Biochemist: What surface does this 70-residue helical minibinder cover on its target, a bacterial Trm112 family protein? Here are the sequences.

Target: MERVDPELVEILVCPKTRENVELASVEIVEKINQAISAKRIRNVDDQPVTEALQDGLIRDDGKIIYPIRDCIPVMLIGEGIPMDQLD

Starting binder: QQEEFQLIVLALITLAEEKLQLSKKLTKEEIEKITKTFAEAKKVIKNAPSEEARKIFRQIFRKIKEIIKQ

Folding the sequences together gives this model.
């Protein structure tokens, strides 16, 4: 699979708050994928998230992650994944 | 679904354009070039199949990177 261009990440922001995003660490992706596998994850639009993330863009405050799908960041408010579901 | 994928790509381009237009690092000329590039991309992507939209998206961001680097 193609990797996300780091320079693309630099020009993106959260579509809701305009706060900066960064490429999520491997640890964060693994943690959310465990919860996805357990069927505990819904996005902001209240839709089940069933596909494991290969990558994601996490907002600087750590509260929301946006999936990267087919090497394209999904920067839609409703597709964001609230990170408080991991608790 | 093709409509949802096109929406994803259009939203991404719009968001990136918004951030770049507010950049203090870019000249007025660079912002104008970026704006024209994104406007053309939005027109093409609205009517493109998902596979083509993905290719166009990558080409557009390559062009934007060249403008920023000068």
């Amino acid at each position: 699979m193609e990797r996300v261009d780091p320079e693309l990440v630099e020009i993106l922001v959260c579509p809701k708050t305009r706060e900066n995003v960064e490429l999520a660490s491997v640890e964060i992706v693994e943690k959310i994928n465990q919860a996805i596998s357990a069927k505990r994850i819904r996005n902001v639009d209240d839709q089940p998230v069933t596909e494991a993330l290969q990558d994601g863009l996490i907002r600087d405050d750590g509260k929301i992650i946006y999936p990267i799908r087919d090497c394209i960041p999904v920067m839609l408010i409703g597709e964001g994944i609230p990170m408080d579901q991991l608790d | 679904q093709q409509e949802e994928f096109q929406l994803i790509v259009l939203a991404l381009i719009t968001l990136a354009e918004e951030k770049l237009q507010l950049s203090k690092k870019l000249t007025k000329e660079e912002i104008e070039k970026i704006t024209k590039t994104f406007a053309e991309a939005k027109k093409v992507i609205k009517n493109a199949p998902s596979e083509e939209a993905r290719k166009i998206f990558r080409q557009i961001f390559r062009k934007i990177k060249e403008i920023i680097k000068q």

Structural biologist: It covers a hydrophobic patch formed by the target's L8, I11, L12, V13 and I72 through M75, bordered by charged residues such as E7, R18 and D70. The binder's first and third helices make the contacts. All structures and binding effects here are computed predictions, not laboratory measurements.

Biochemist: In the binder's first helix, E18 packs against the target's R18 and forms a salt bridge with it. Where does the E18F variant land relative to the starting design, our template?

Structural biologist: Below it in predicted binding, with no reliable pose. Phenylalanine cannot form that salt bridge, which may matter in this template.

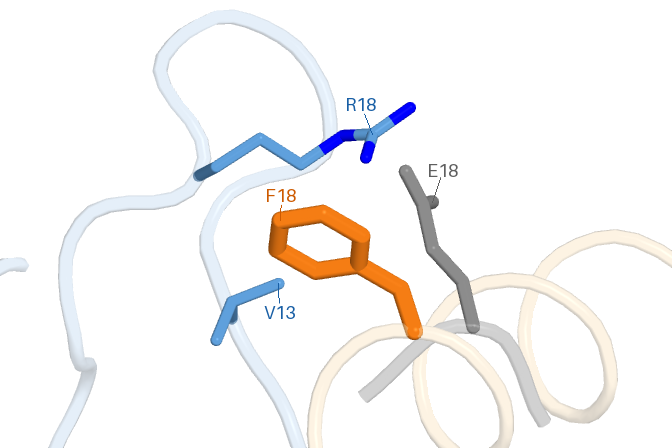
E18F is shown near the target's V13 and R18, with the old side chain gray, the new one orange and target residues blue. Dashes in these pictures mark polar contacts in a single prediction; the text goes by what most predictions agree on, which may be fewer bonds.

Biochemist: The binder's L12, also in the first helix, rests on the target's L12, P73 and M75. Would L12Y be a step backward?

Structural biologist: Yes, predicted binding worsens, and the binder's placement becomes uncertain. Tyrosine is probably too bulky or too polar for this hydrophobic spot.

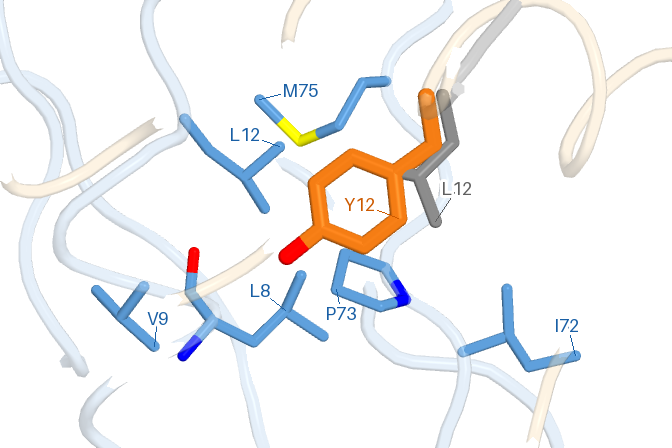
L12Y is overlaid on the earlier pose, with the target's L8, V9, L12, I72, P73 and M75.

Biochemist: Back at the binder's E18, paired with the target's R18, does E18D make a weaker binder?

Structural biologist: Yes, weaker in the prediction, and without a trustworthy pose. Aspartate keeps the charge but is one carbon shorter, so reach may matter.

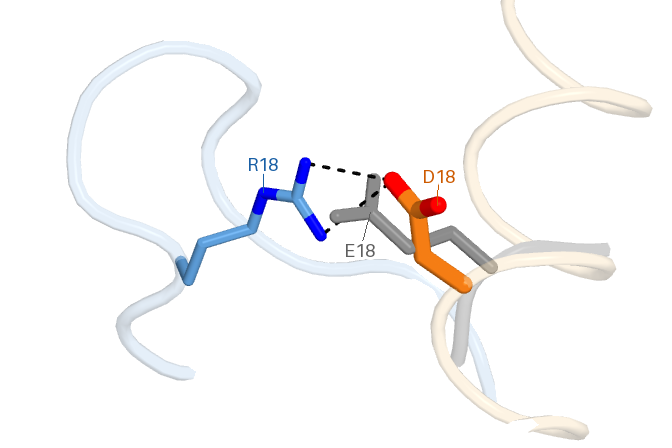
E18D is shown beside the target's R18.

Biochemist: In the binder's third helix, R54 lies against the target's D70 in a salt bridge. Does R54Q reduce affinity?

Structural biologist: Yes, it reduces the expected affinity, and no clear pose emerges. Neutral glutamine presumably cannot replace arginine's attraction to the aspartate.

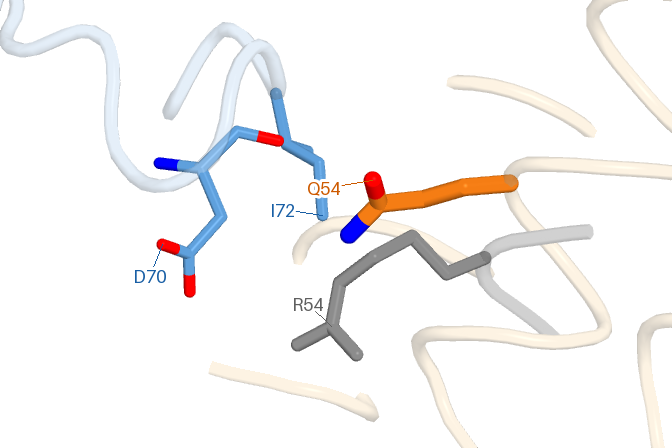
R54Q is shown with the target's D70 and I72.

Biochemist: At the end of that helix, K69 forms a salt bridge with the target's E7. Would K69Y be worth keeping?

Structural biologist: Not especially; predicted binding barely changes, so the template stays. Tyrosine packs on the target's E7 and hydrogen-bonds to E10, perhaps an even trade.

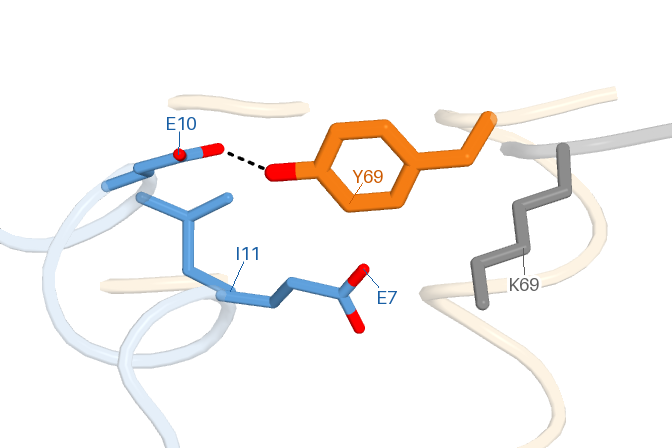
K69Y is shown with the target's E7, E10 and I11.

Biochemist: The binder's V9, in the first helix, only grazes the target's I72. With V9A, is binding tightened or loosened?

Structural biologist: Greatly loosened, according to the prediction, with no dependable pose. So slight a contact doesn't explain that. Valine might support the binder's own helix packing.

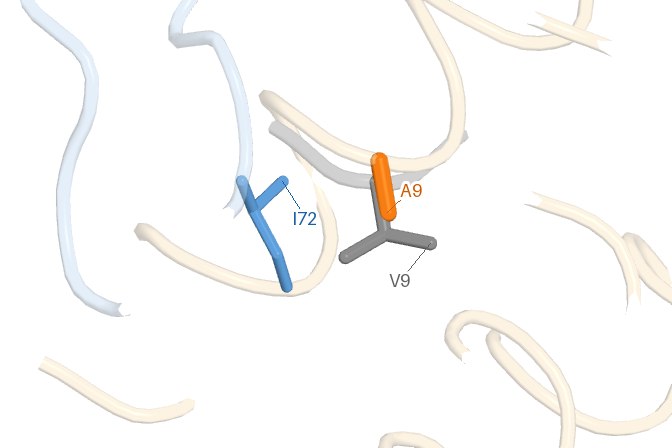
V9A is overlaid on the earlier pose, beside the target's I72.

Biochemist: E18K reverses the binder's charge at the salt bridge with the target's R18. Where does that variant land?

Structural biologist: Below the template, as computed, and its docking is uncertain. Lysine would put one positive charge beside another, so repulsion is plausible.

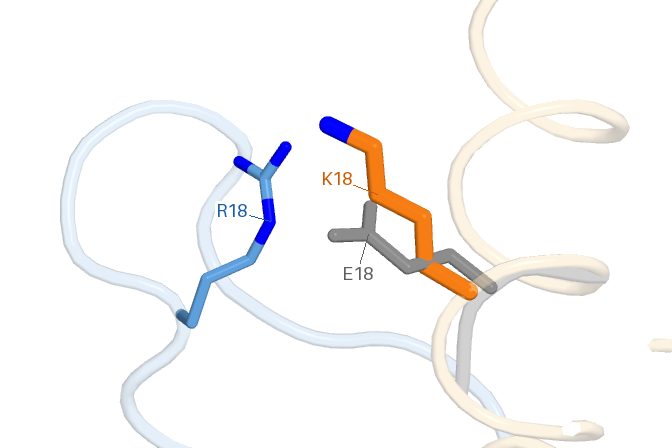
E18K is overlaid on the earlier pose, beside the target's R18.

Biochemist: The binder's A16, in the first helix, touches the target's I11. Would A16M be a step backward?

Structural biologist: No, a predicted step forward, and it becomes the template. Methionine keeps the I11 contact and reaches the target's L8, although the binder's L12 loses touch with M75. The longer, flexible side chain probably fills hydrophobic space that alanine leaves empty.

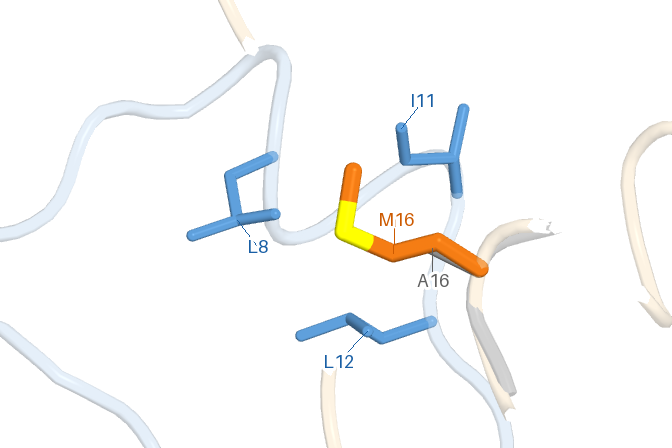
A16M is shown with the target's L8, I11 and L12.

Biochemist: From the binder's third helix, F57 packs on the target's L8 and I72. Does F57A weaken binding?

Structural biologist: Yes, it is predicted to. Alanine hardly reaches I72, and the binder's M16 also loses its contact with the target's L8. Other contacts shift, but apparently none makes up for the ring's coverage of the patch.

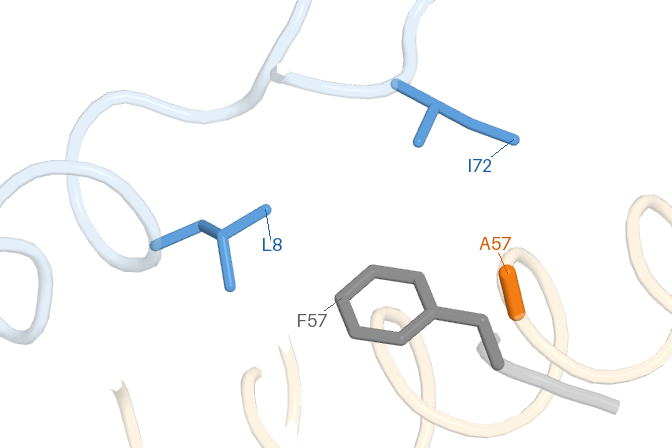
F57A is shown with the target's L8 and I72.

Biochemist: In the current template, F5 in the binder's first helix leans on the target's D70. Does F5W reduce affinity?

Structural biologist: No, it raises predicted affinity substantially, and this is the new template. Tryptophan packs on the target's R69 and I72, while the binder's R58 gains a salt bridge and a backbone hydrogen bond with D70. A little contact with the target's I11 and E7 is lost. The larger ring likely covers this loop better, lying against both arginine and isoleucine.

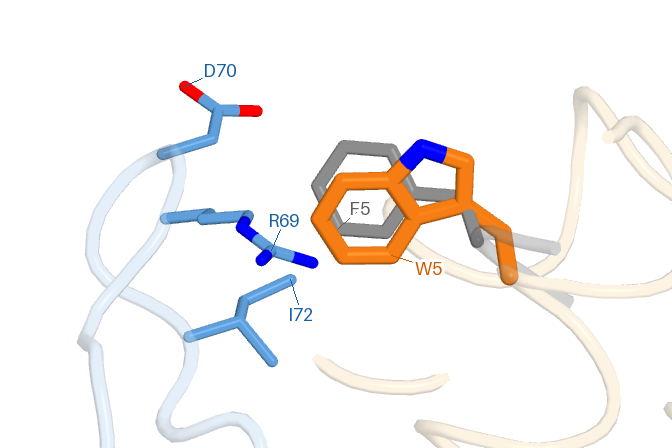
F5W is shown with the target's R69, D70 and I72.

Biochemist: Further along that helix, L20 packs on the target's I11. Would L20N be worth adopting?

Structural biologist: No, computed binding declines sharply. Asparagine makes no lasting target contact, and the binder's F57 comes away from I72. The binder's F61 regains the target's I11, but a short polar side chain seems a poor substitute for leucine here.

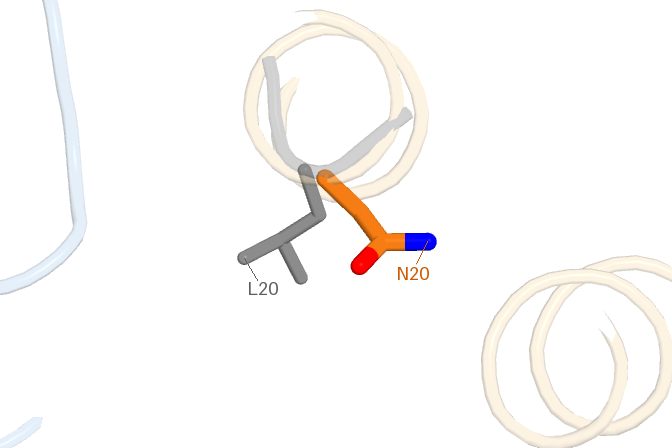
L20N is shown with the old binder overlaid on the new pose and no target residue close enough to draw.

Biochemist: What about the binder's R58, in the third helix, with its salt bridge and hydrogen bond to the target's D70? Does R58P tighten or loosen binding?

Structural biologist: Seemingly neither, in the prediction, and the template keeps R58. Proline has no steady target contact and usually strains a helix, so the tolerance is surprising. It suggests that R58's bonds are dispensable and are not the main source of the F5W gain.

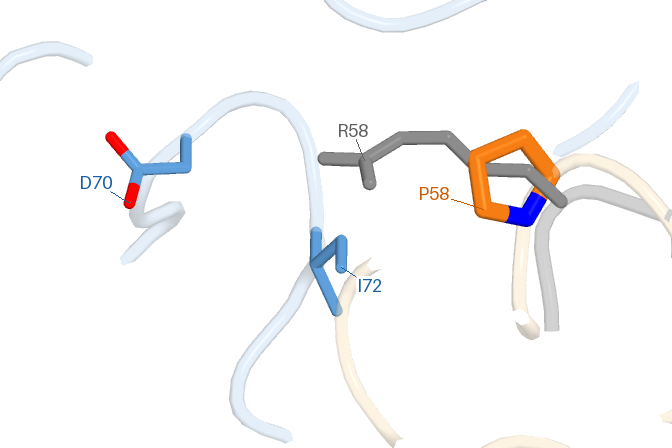
R58P is shown with the target's D70 and I72.

Biochemist: E3, in the loop at the binder's N-terminus, has no consistent target contact. Where does E3R land?

Structural biologist: Above the template in predicted binding, so it is carried forward. Arginine forms salt bridges with the target's D45 and E79 and packs on L76 and E79. Meanwhile the binder's E4 loses a salt bridge with R69 but also escapes the like charge of E79. A long positive side chain appears to suit this acidic edge.

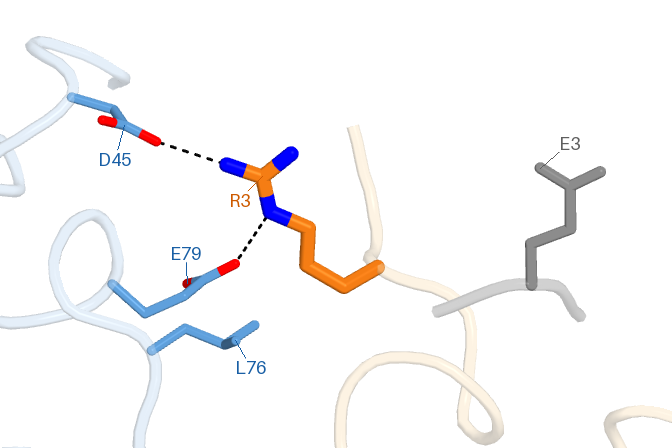
E3R is shown with the target's D45, L76 and E79, the old binder overlaid on the new pose.

Biochemist: The binder's E18 still packs and pairs with the target's R18. Would E18Y be a step backward?

Structural biologist: No, predicted binding more or less stands still, and E18 stays. Tyrosine packs on the target's V13 and R18, which may offset the lost salt bridge. Phenylalanine fared worse, but in the starting design, so the difference could reflect either the hydroxyl or a more forgiving template.

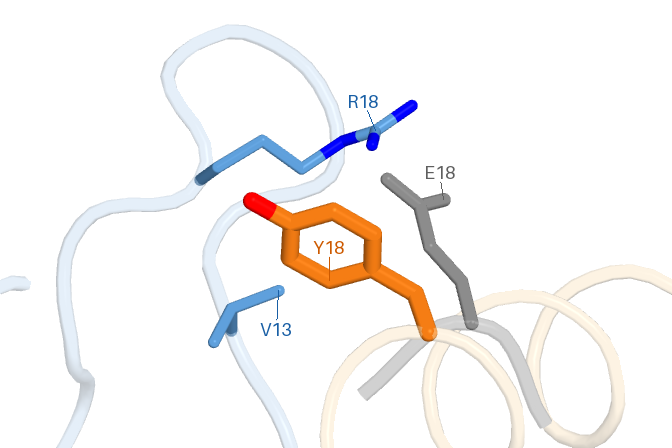
E18Y is shown with the target's V13 and R18.

Biochemist: The binder's L12 now sits on the target's L12 and P73. Does L12N make a weaker binder?

Structural biologist: Yes, a far weaker one by prediction. Asparagine hydrogen-bonds to the backbone of the target's M75, but the pose shifts and the binder's W5 leaves R69 and D70. Together with the tyrosine result, this suggests the site needs a nonpolar side chain of about leucine's size.

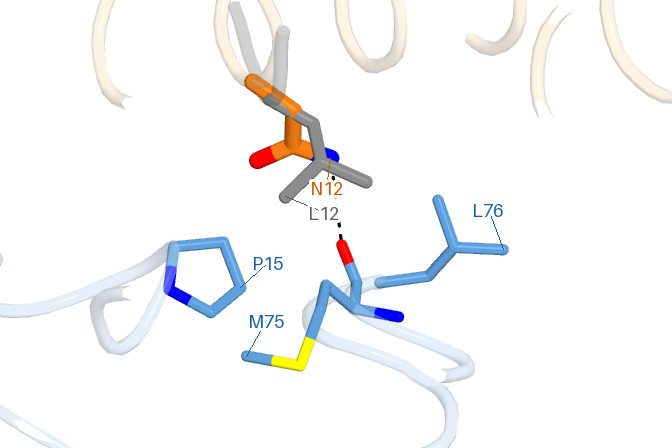
L12N is shown with the target's P15, M75 and L76, the old binder overlaid on the new pose.

Biochemist: K24, in the loop after the binder's first helix, makes no stable contact with the target. Does K24P reduce affinity?

Structural biologist: No, it leaves expected affinity about as is, and the template is unchanged. Proline also stays clear of the target, and the loop presumably accommodates it.

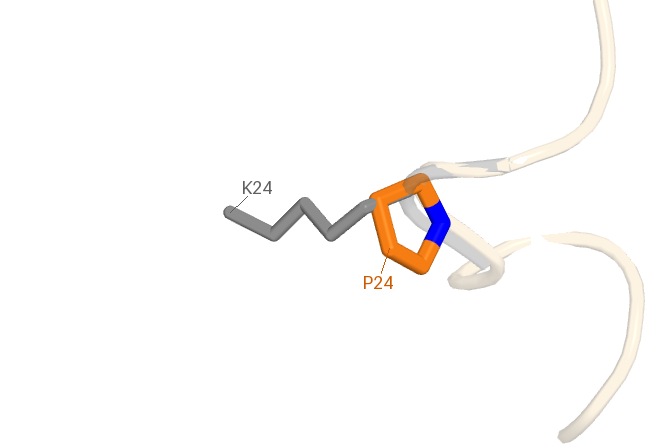
K24P is shown with no target residue close enough to draw.

Biochemist: In this template, the binder's K69 no longer holds a steady target contact. Would K69H be worth keeping?

Structural biologist: Not especially; computed binding hardly moves, and it isn't adopted. Histidine hydrogen-bonds to the target's E7, but such an exposed bond probably adds little in competition with water.

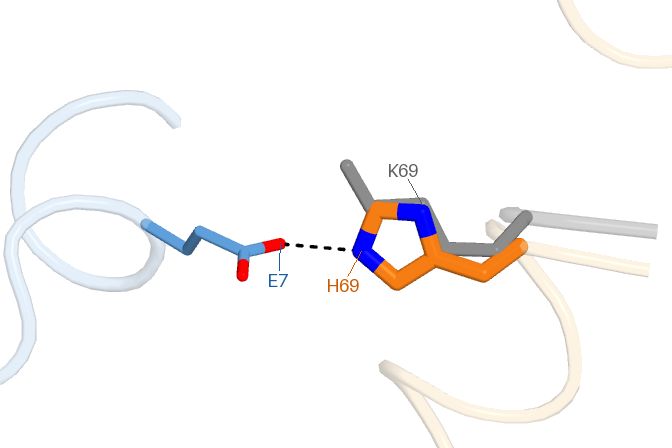
K69H is shown beside the target's E7.

Biochemist: Which design is best overall?

Structural biologist: The one carrying the substitutions A16M, F5W and E3R. It is predicted to bind far better than the start, and its interface is modelled with confidence.

Final binder: QQREWQLIVLALITLMEEKLQLSKKLTKEEIEKITKTFAEAKKVIKNAPSEEARKIFRQIFRKIKEIIKQ

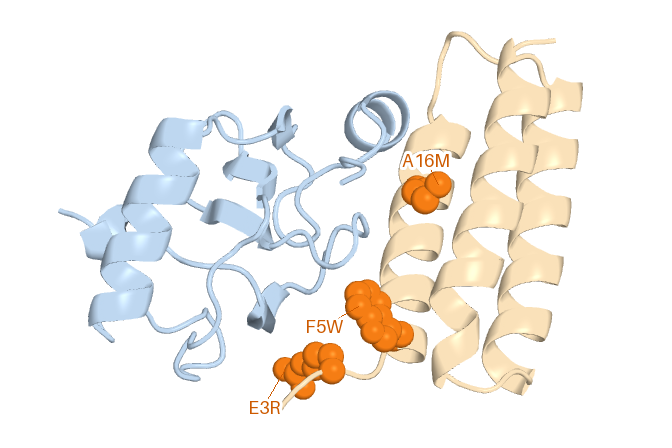
The whole final complex shows the target pale blue, the binder pale orange and the side chains that differ from the start as orange spheres.

Biochemist: So what does this target want from a binder?

Structural biologist: The predictions favor a well-filled hydrophobic center: the binder's L12 on the target's L12 and P73, M16 and L20 on I11, and F57 across L8 and I72. They also favor a large aromatic at binder position 5, against the target's R69 to I72 loop. The binder's I8, L15 and F61 add packing, though no variant tests them.

At the rim, they favor arginine at binder position 3 for the target's D45 and E79, arginine at 54 for D70, and glutamate at 18 for R18, with tyrosine a comparable option in the final template. Binder positions 24, 58 and 69 tolerate the substitutions tried. The changes they disfavor are polar side chains at 12 or 20, trimming V9 or F57 to alanine, removing the charge at 54, and aspartate, lysine or phenylalanine at 18, at least in the starting design.